Client: Which surface does this minibinder cover? The target is a regulator of cell morphogenesis and NO signaling from Gammaproteobacteria, possibly a single domain of it.

Target: MPRKPLYRGGLAKSLTMLHEELSSHMMKEEQILFPMIKQGMGSQAMGPISVMESEHDDAGELVEVIKHITHNVTPPADACTTWRAMYNGINEMIDDLMEHISLENNVLFPRALAGE

Starting binder: DPNSPEGIFERIRRIERKIKRQLEKLIAQAAKVELFQYIKRLIREAGGPGAPPEIAEADRILEITLQKIANA

Folding the sequences together gives this model.
Amino acid sequence: MPRKPLYRGGLAKSLTMLHEELSSHMMKEEQILFPMIKQGMGSQAMGPISVMESEHDDAGELVEVIKHITHNVTPPADACTTWRAMYNGINEMIDDLMEHISLENNVLFPRALAGE
Amino acid sequence: DPNSPEGIFERIRRIERKIKRQLEKLIAQAAKVELFQYIKRLIREAGGPGAPPEIAEADRILEITLQKIANA
């Protein structure tokens, strides 16, 4: 069985895909979902909310790909300072993303659907 | 009030903007690291017994360059 190289590639691509998904997600929030909620139409927003929740699942799948590529965000023993700082940044970004998803799924979206 | 609908919107937007900035920085860092590590691997595969001494010098210069990037 061939060994995977120490340098695997694909991390920048996976991060780019996540950035593109987040940018599209933010645009839908700005142009559709948040205006509906601000206008008192949150109880009628099940369709847009379902799309947002599906995009959160997609983002979670990309996070798992990133963890796989980076061996659970573990820098190689010989990684330079820049590489180690990058992995620390990846961990911080993942934590922020999980906080964002939780705040929307467990606080904002339920309150909007309840008419709050 | 941070628990109002407006307060929650602002927190969500702040977190999203932070994540977007984090990703932009990480993409640039990952691209540099991946490129230099790929080049370093190719140089080391070209080296070994009988390789021109220029290959070993290129490997050493690449290591120094990677350290300079790390310290910037």

Consultant: It covers a mostly helical face. The binder's first helix runs from target F34 and L108, past H19 and M93, to L11 and W83, and its second helix reaches target C80 and T82. All structures and binding effects here are computed predictions, with no laboratory measurement behind them.

Client: The first step is F9->R+K20->L+Q37->E+G50->Q. Binder F9 lies against target F34, I37, K38 and L108, K20 against H19, and Q37 against W83. G50 makes no contact.

Consultant: Predicted binding is improved, and this becomes the working design. Binder R9 keeps target F34 and K38, E37 keeps W83, and L20 adds L22 and M26. Covering those nonpolar side chains may help, though no substitution is isolated.

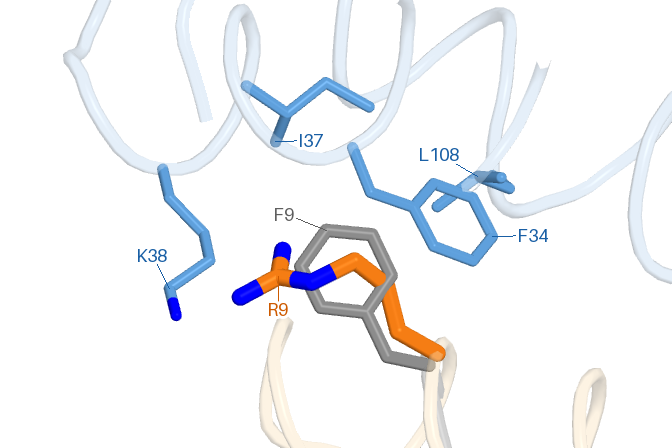
F9->R beside target F34, I37, K38 and L108, with the old side chain gray, the new one orange and target residues blue. Only one of the repeated predictions is pictured each time, with dashes for its possible hydrogen bonds; the text follows the consensus of the predictions, so the two can differ.

Client: What about I15->R+V33->I+T65->I? Binder I15 touches target E99 and H100, V33 touches W83, and T65 is free of the target.

Consultant: It ranks about the same, so the working design stays. Binder R15 forms a salt bridge with target D96 while R11 loses one with E99, possibly an even trade. Binder I33 adds target T82 and M86.

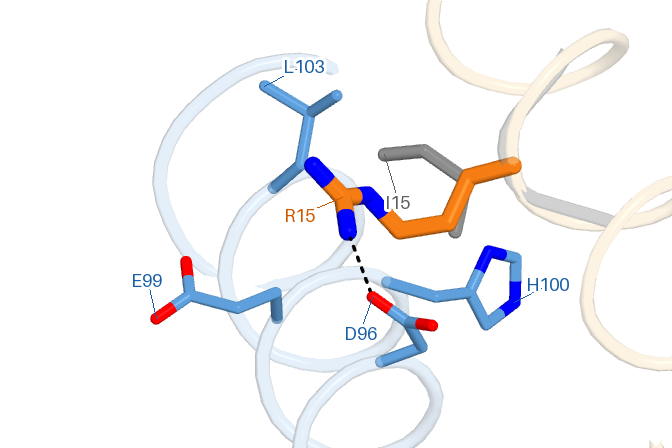
I15->R near target D96, E99 and H100.

Client: Next is R13->L+E16->Y+K18->R+E34->M. Binder R13 pairs with target E30, E16 rests on M26 and H100, K18 pairs with E92 and D96, and E34 hydrogen-bonds to the L11 and A12 backbone.

Consultant: This scores below the working design. Binder Y16 gains hydrogen bonds to target H56 and E104, but the salt bridges to E30 and E92 disappear. Binder M34 cannot keep the backbone bonds, a plausible cost.

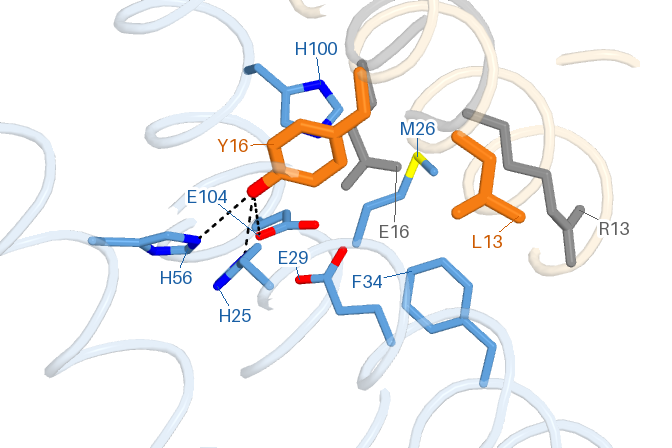
E16->Y and R13->L near target H25, M26, F34 and E104.

Client: And E24->P+K32->A+V33->I? Binder E24 hydrogen-bonds to target H19, V33 meets W83, and K32 has no partner.

Consultant: It ranks better and becomes the working design. Binder P24 rests on target H19 and I33 on W83, while the second helix's L62, E63 and L66 now meet W83, C80 and T82, respectively. That closer seating may explain the gain. V33->I brought no net benefit in its earlier combination.

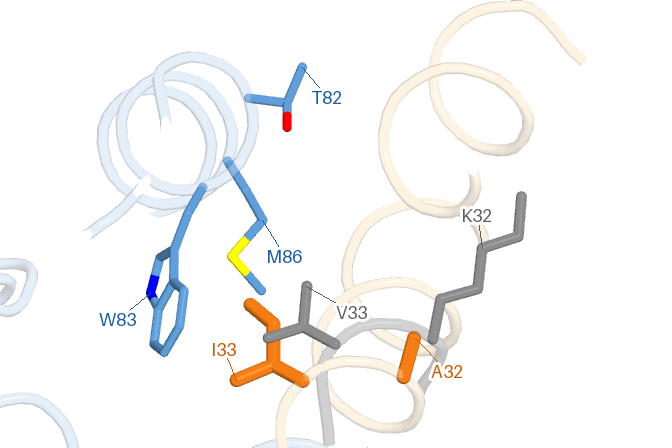
V33->I and K32->A, with target T82, W83 and M86.

Client: Then R9->I+I19->R+L20->I+Y38->D. Binder R9 touches target F34; I19 touches L22, M93, D96 and L97; L20 touches H19, L22 and M26. Y38 is off the interface.

Consultant: Predicted binding is unchanged. Binder I9 adds target K38 and L108, while R19 keeps only L22 and M93, and I20 only M26. Gains and losses may cancel.

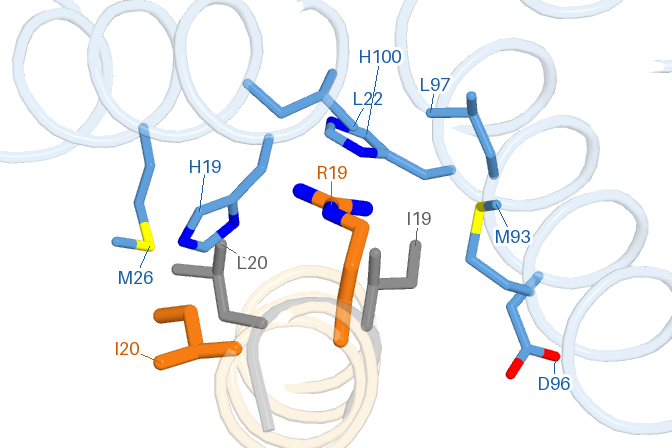
I19->R and L20->I near target L22, M26 and M93.

Client: How about P5->L+R13->W+E16->T+K18->E? Binder P5 grazes target R111 and E116, R13 pairs with E30, E16 hydrogen-bonds to H100, and K18 pairs with E92 and D96.

Consultant: The ranking holds steady. Binder L5 reaches target I37 and L108, W13 hydrogen-bonds to E30, and T16 keeps the H100 bond. Binder E18 loses its partners, so those salt bridges seem dispensable in this combination.

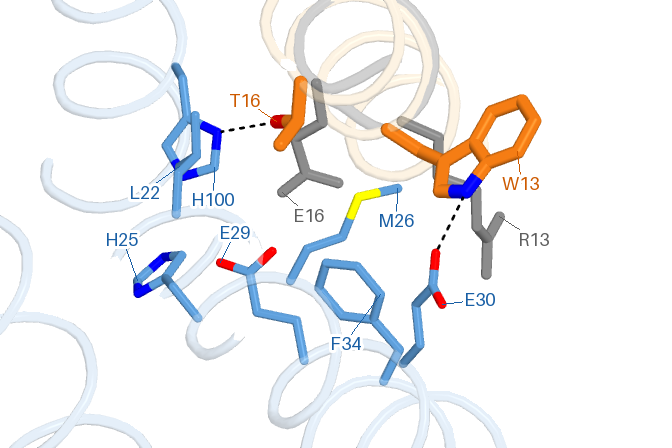
E16->T and R13->W near target M26, E30 and H100.

Client: What of I12->L+I15->R+I55->V? Binder I12 sits against target L103, E104 and L108, and I15 against D96, E99 and H100. I55 has no target neighbor.

Consultant: No change in affinity is expected. Binder L12 keeps its neighbors and adds target H100, while R15 covers the same patch without a salt bridge. Similar coverage probably explains the tie.

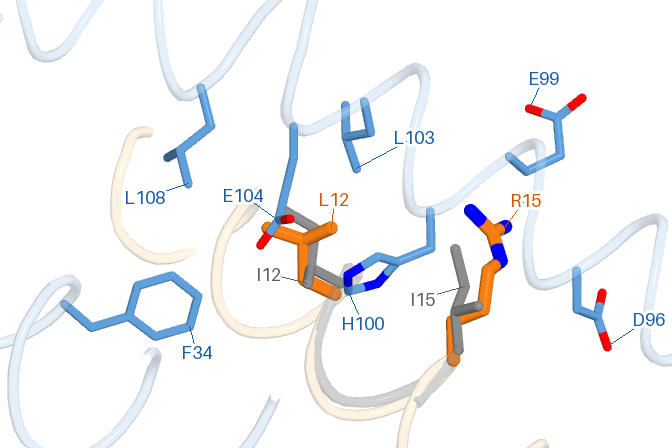
I12->L and I15->R near target D96, H100, L103 and L108.

Client: Next, R9->I+A31->V+Y38->I+R41->M. Binder R9 meets target F34, A31 skims A12, and the others make no contact.

Consultant: It scores level with the working design. Binder I9 again adds target K38 and L108, and V31 still only skims A12. Extra nonpolar contact at position 9 seems to offer little.

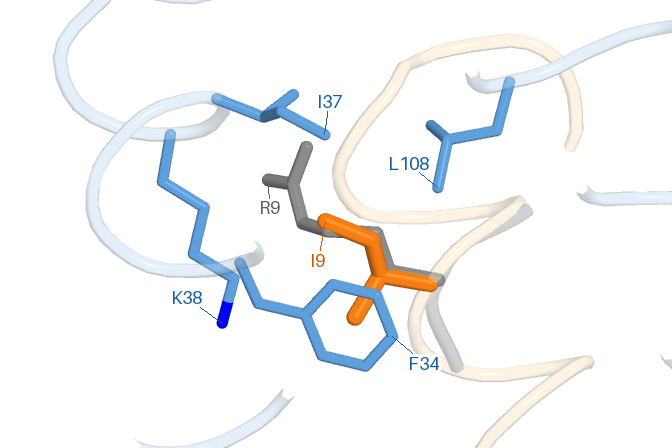
R9->I beside target F34, K38 and L108.

Client: And E16->K+K18->R+L20->I+E63->D? Binder E16 lies close to the acidic target E29 and E104, K18 pairs with E92 and D96, L20 covers H19, L22 and M26, and E63 touches C80.

Consultant: Predicted binding is unchanged. Binder K16 forms salt bridges with target E29 and E104, R18 keeps D96, I20 adds S23, and D63 hydrogen-bonds to T82. The better charge match brings no net gain, perhaps because water competes for these groups.

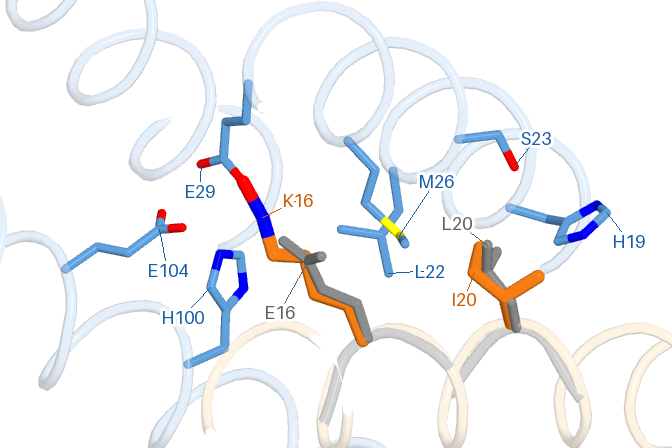
E16->K and L20->I near target H19, M26, E29 and E104.

Client: Now L23->M+R41->T+L66->A. Binder L23 nestles against target L15 and H19, L66 against T82 and W83, and R41 touches nothing on the target.

Consultant: This is expected to reduce affinity. Binder M23 adds target L18 and M93, but the short A66 loses W83, and binder I19 slips from L22 and M93. Either loss of nonpolar packing could be responsible.

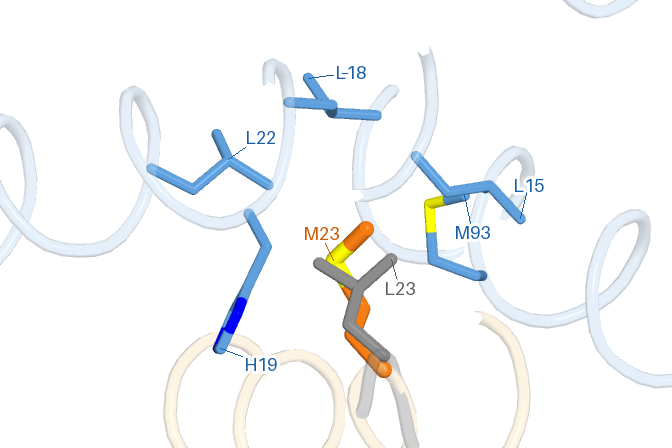
L23->M among target L15, L18, H19 and M93.

Client: What about I27->L+E34->K+L66->F? Binder I27 touches target L15 and T16, E34 bonds to the L11 and A12 backbone, and L66 touches T82 and W83.

Consultant: It ranks far worse. Binder L27 adds target A12, but K34 loses contact and F66 trades W83 for C80. Lysine cannot accept hydrogen bonds from backbone NH groups as glutamate can, which likely contributes.

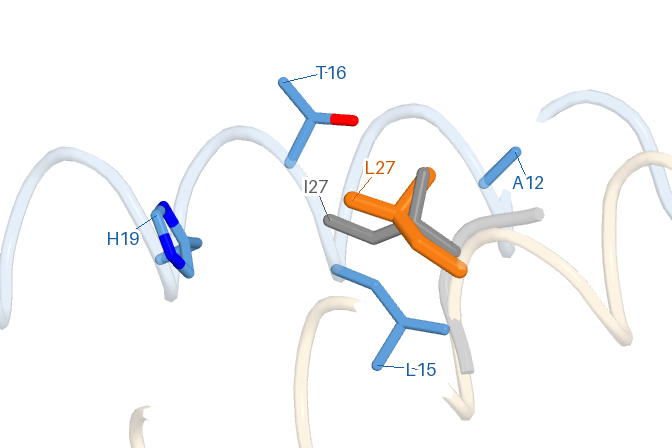
I27->L near target A12, L15 and T16.

Client: Then K18->E+L35->A+E37->I+L66->T. Binder K18 pairs with target E92 and D96, E37 touches W83, L66 touches T82 and W83, and L35 has no target contact.

Consultant: Predicted binding is reduced. Binder E18 loses the salt bridges and I37 adds target Y7, while T66, L62 and E63 largely let go of the target. Since K18->E was tolerated earlier, the loosened second helix is the likelier cause.

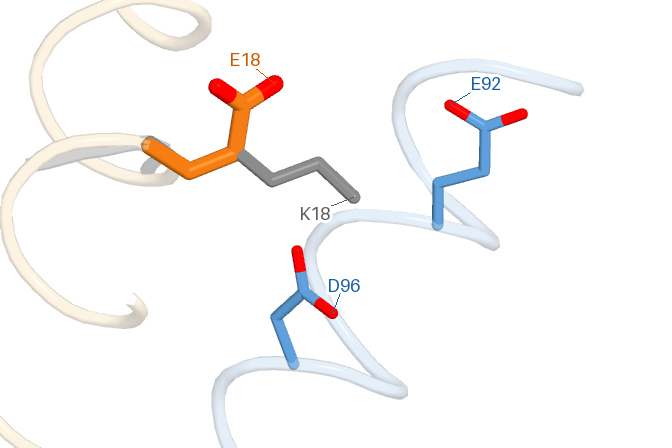
K18->E beside target E92 and D96.

Client: And P5->G+R13->N+L35->A+E37->D? Binder P5 brushes target R111 and E116, R13 meets E30 and F34, E37 meets W83, and L35 is clear of the target.

Consultant: It ranks about the same. Binder G5 and D37 make no steady contact, and N13 only grazes target E29 and F34. The lost contacts appear to contribute little.

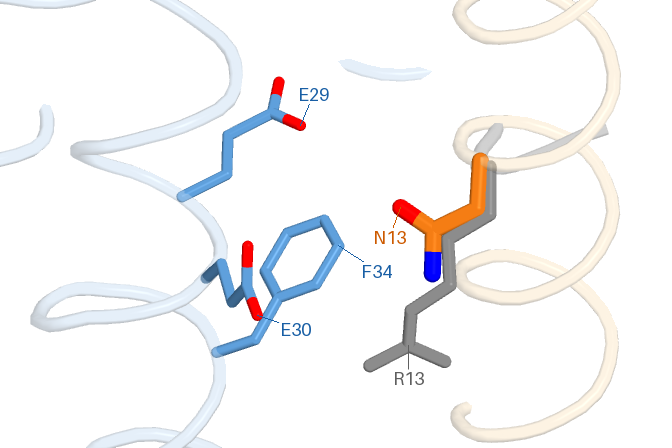
R13->N near target E29, E30 and F34.

Client: Next is E34->K+L35->S+L66->D. Binder E34 holds the target L11 and A12 backbone, L66 lies on T82 and W83, and L35 has no partner.

Consultant: This scores far below the working design. Binder D66 hydrogen-bonds to target T81 and T82, but both it and L62 leave W83, and K34 again loses contact. The new bonds apparently cannot compensate.

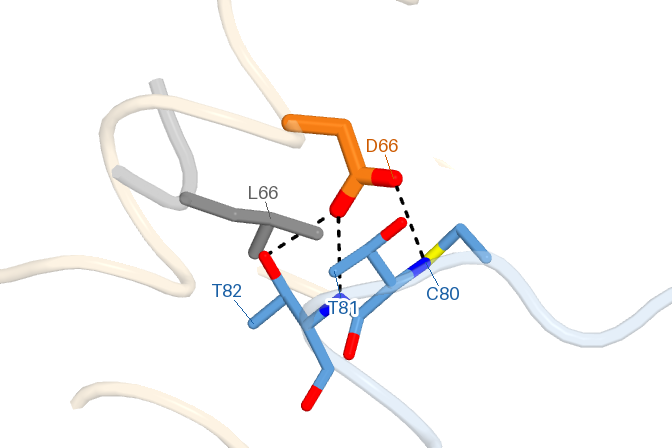
L66->D near target C80, T81 and T82, with the old binder laid onto the new pose.

Client: How about I8->T+E16->D+L20->W+R41->K? Binder I8 touches target V107 and L108, E16 touches M26 and H100, and L20 touches H19, L22 and M26. R41 is off the interface.

Consultant: Predicted binding is unchanged. Binder T8 keeps target L108, D16 keeps the H100 hydrogen bond, and W20 lies on H19 and S23. Position 20 seems to have room for a large ring.

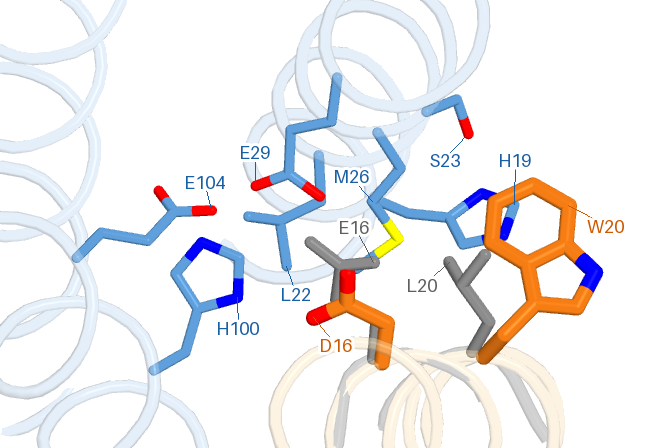
E16->D and L20->W near target H19, S23, M26 and H100.

Client: And N3->Q+I8->V+I12->A+A31->L? Binder N3 has a backbone hydrogen bond with target R111, I8 meets V107 and L108, I12 meets L103, E104 and L108, and A31 skims A12.

Consultant: The ranking is again level. Binder A12 gives up target L103 and L108, but V8 covers both, perhaps compensating. Binder Q3 keeps the bond, and L31 settles against target A12.

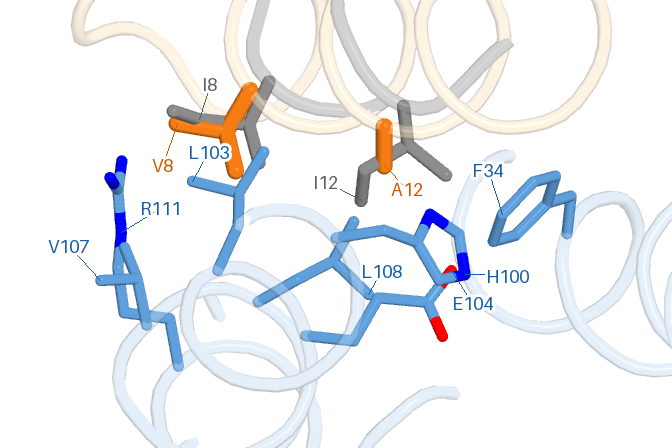
I12->A and I8->V near target L103, E104, V107 and L108.

Client: What of R13->Q+K18->R+E45->D? Binder R13 pairs with target E30, K18 with E92 and D96, and E45 with nothing on the target.

Consultant: Affinity is expected to stay the same. Binder Q13 keeps only target F34, and R18 only D96, again suggesting that the lost salt bridges are optional.

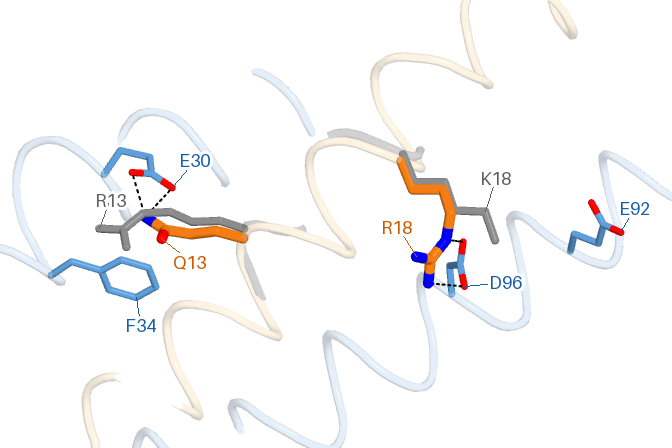
R13->Q and K18->R near target E30, F34, E92 and D96.

Client: Now R9->H+Q22->N+L23->R+E34->Q. Binder R9 touches target F34, Q22 grazes G89, E92 and M93, L23 lies on L15 and H19, and E34 bonds to the L11 and A12 backbone.

Consultant: Predicted binding is greatly reduced. Binder H9 keeps target F34, N22 loses contact, and R23 leaves L15 for M93. Binder Q34 retains the backbone bonds, so their loss is not the explanation. Placing a charge in the nonpolar site at 23, or removing the one at 34, could be.

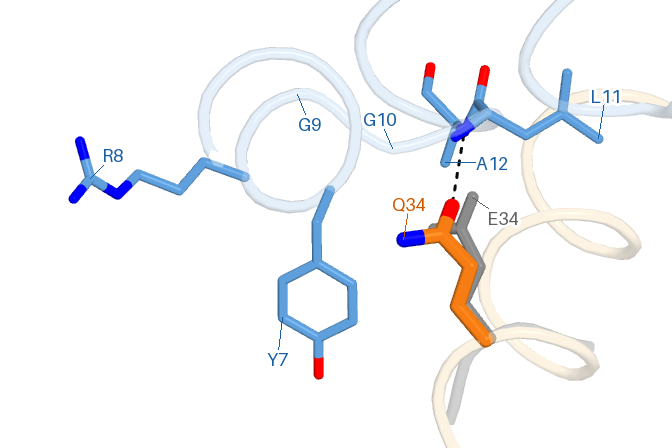
E34->Q beside target G10, L11 and A12.

Client: Which design comes out best?

Consultant: The working design from the fourth step, carrying F9->R+K20->L+E24->P+K32->A+V33->I+Q37->E+G50->Q. It ranks far better than the start, with a confidently predicted interface.

Final binder: DPNSPEGIRERIRRIERKILRQLPKLIAQAAAIELFEYIKRLIREAGGPQAPPEIAEADRILEITLQKIANA

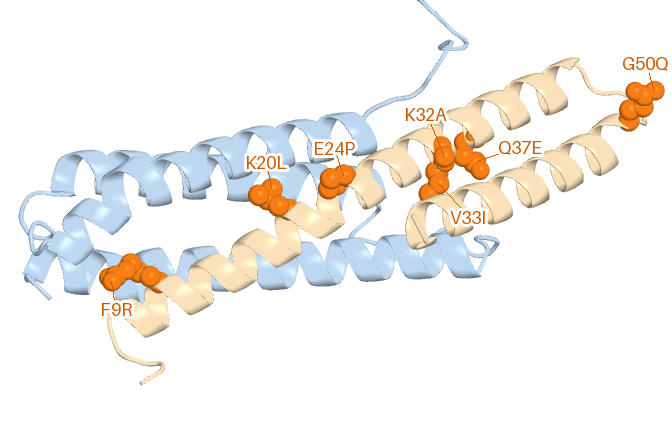
The final complex, with the target pale blue, the binder pale orange and side chains that differ from the start as orange spheres.

Client: So what does this target want from a binder?

Consultant: The predictions favor glutamate at binder 34, facing the target L11 and A12 backbone, leucine at 23 against L15 and H19, and leucine at 66 against T82 and W83. Every step altering one of these ranks worse, although always alongside other substitutions. They also favor a nonpolar residue at binder 20 near target H19 and M26, and the P24, A32 and I33 combination, which comes with binder L62 seated on target W83.

Binder positions 9, 13, 15, 16 and 18 tolerate varied side chains, and added salt bridges bring no predicted net gain. The changes to avoid are lysine at 34, arginine at 23, and replacements at 66 that give up target W83.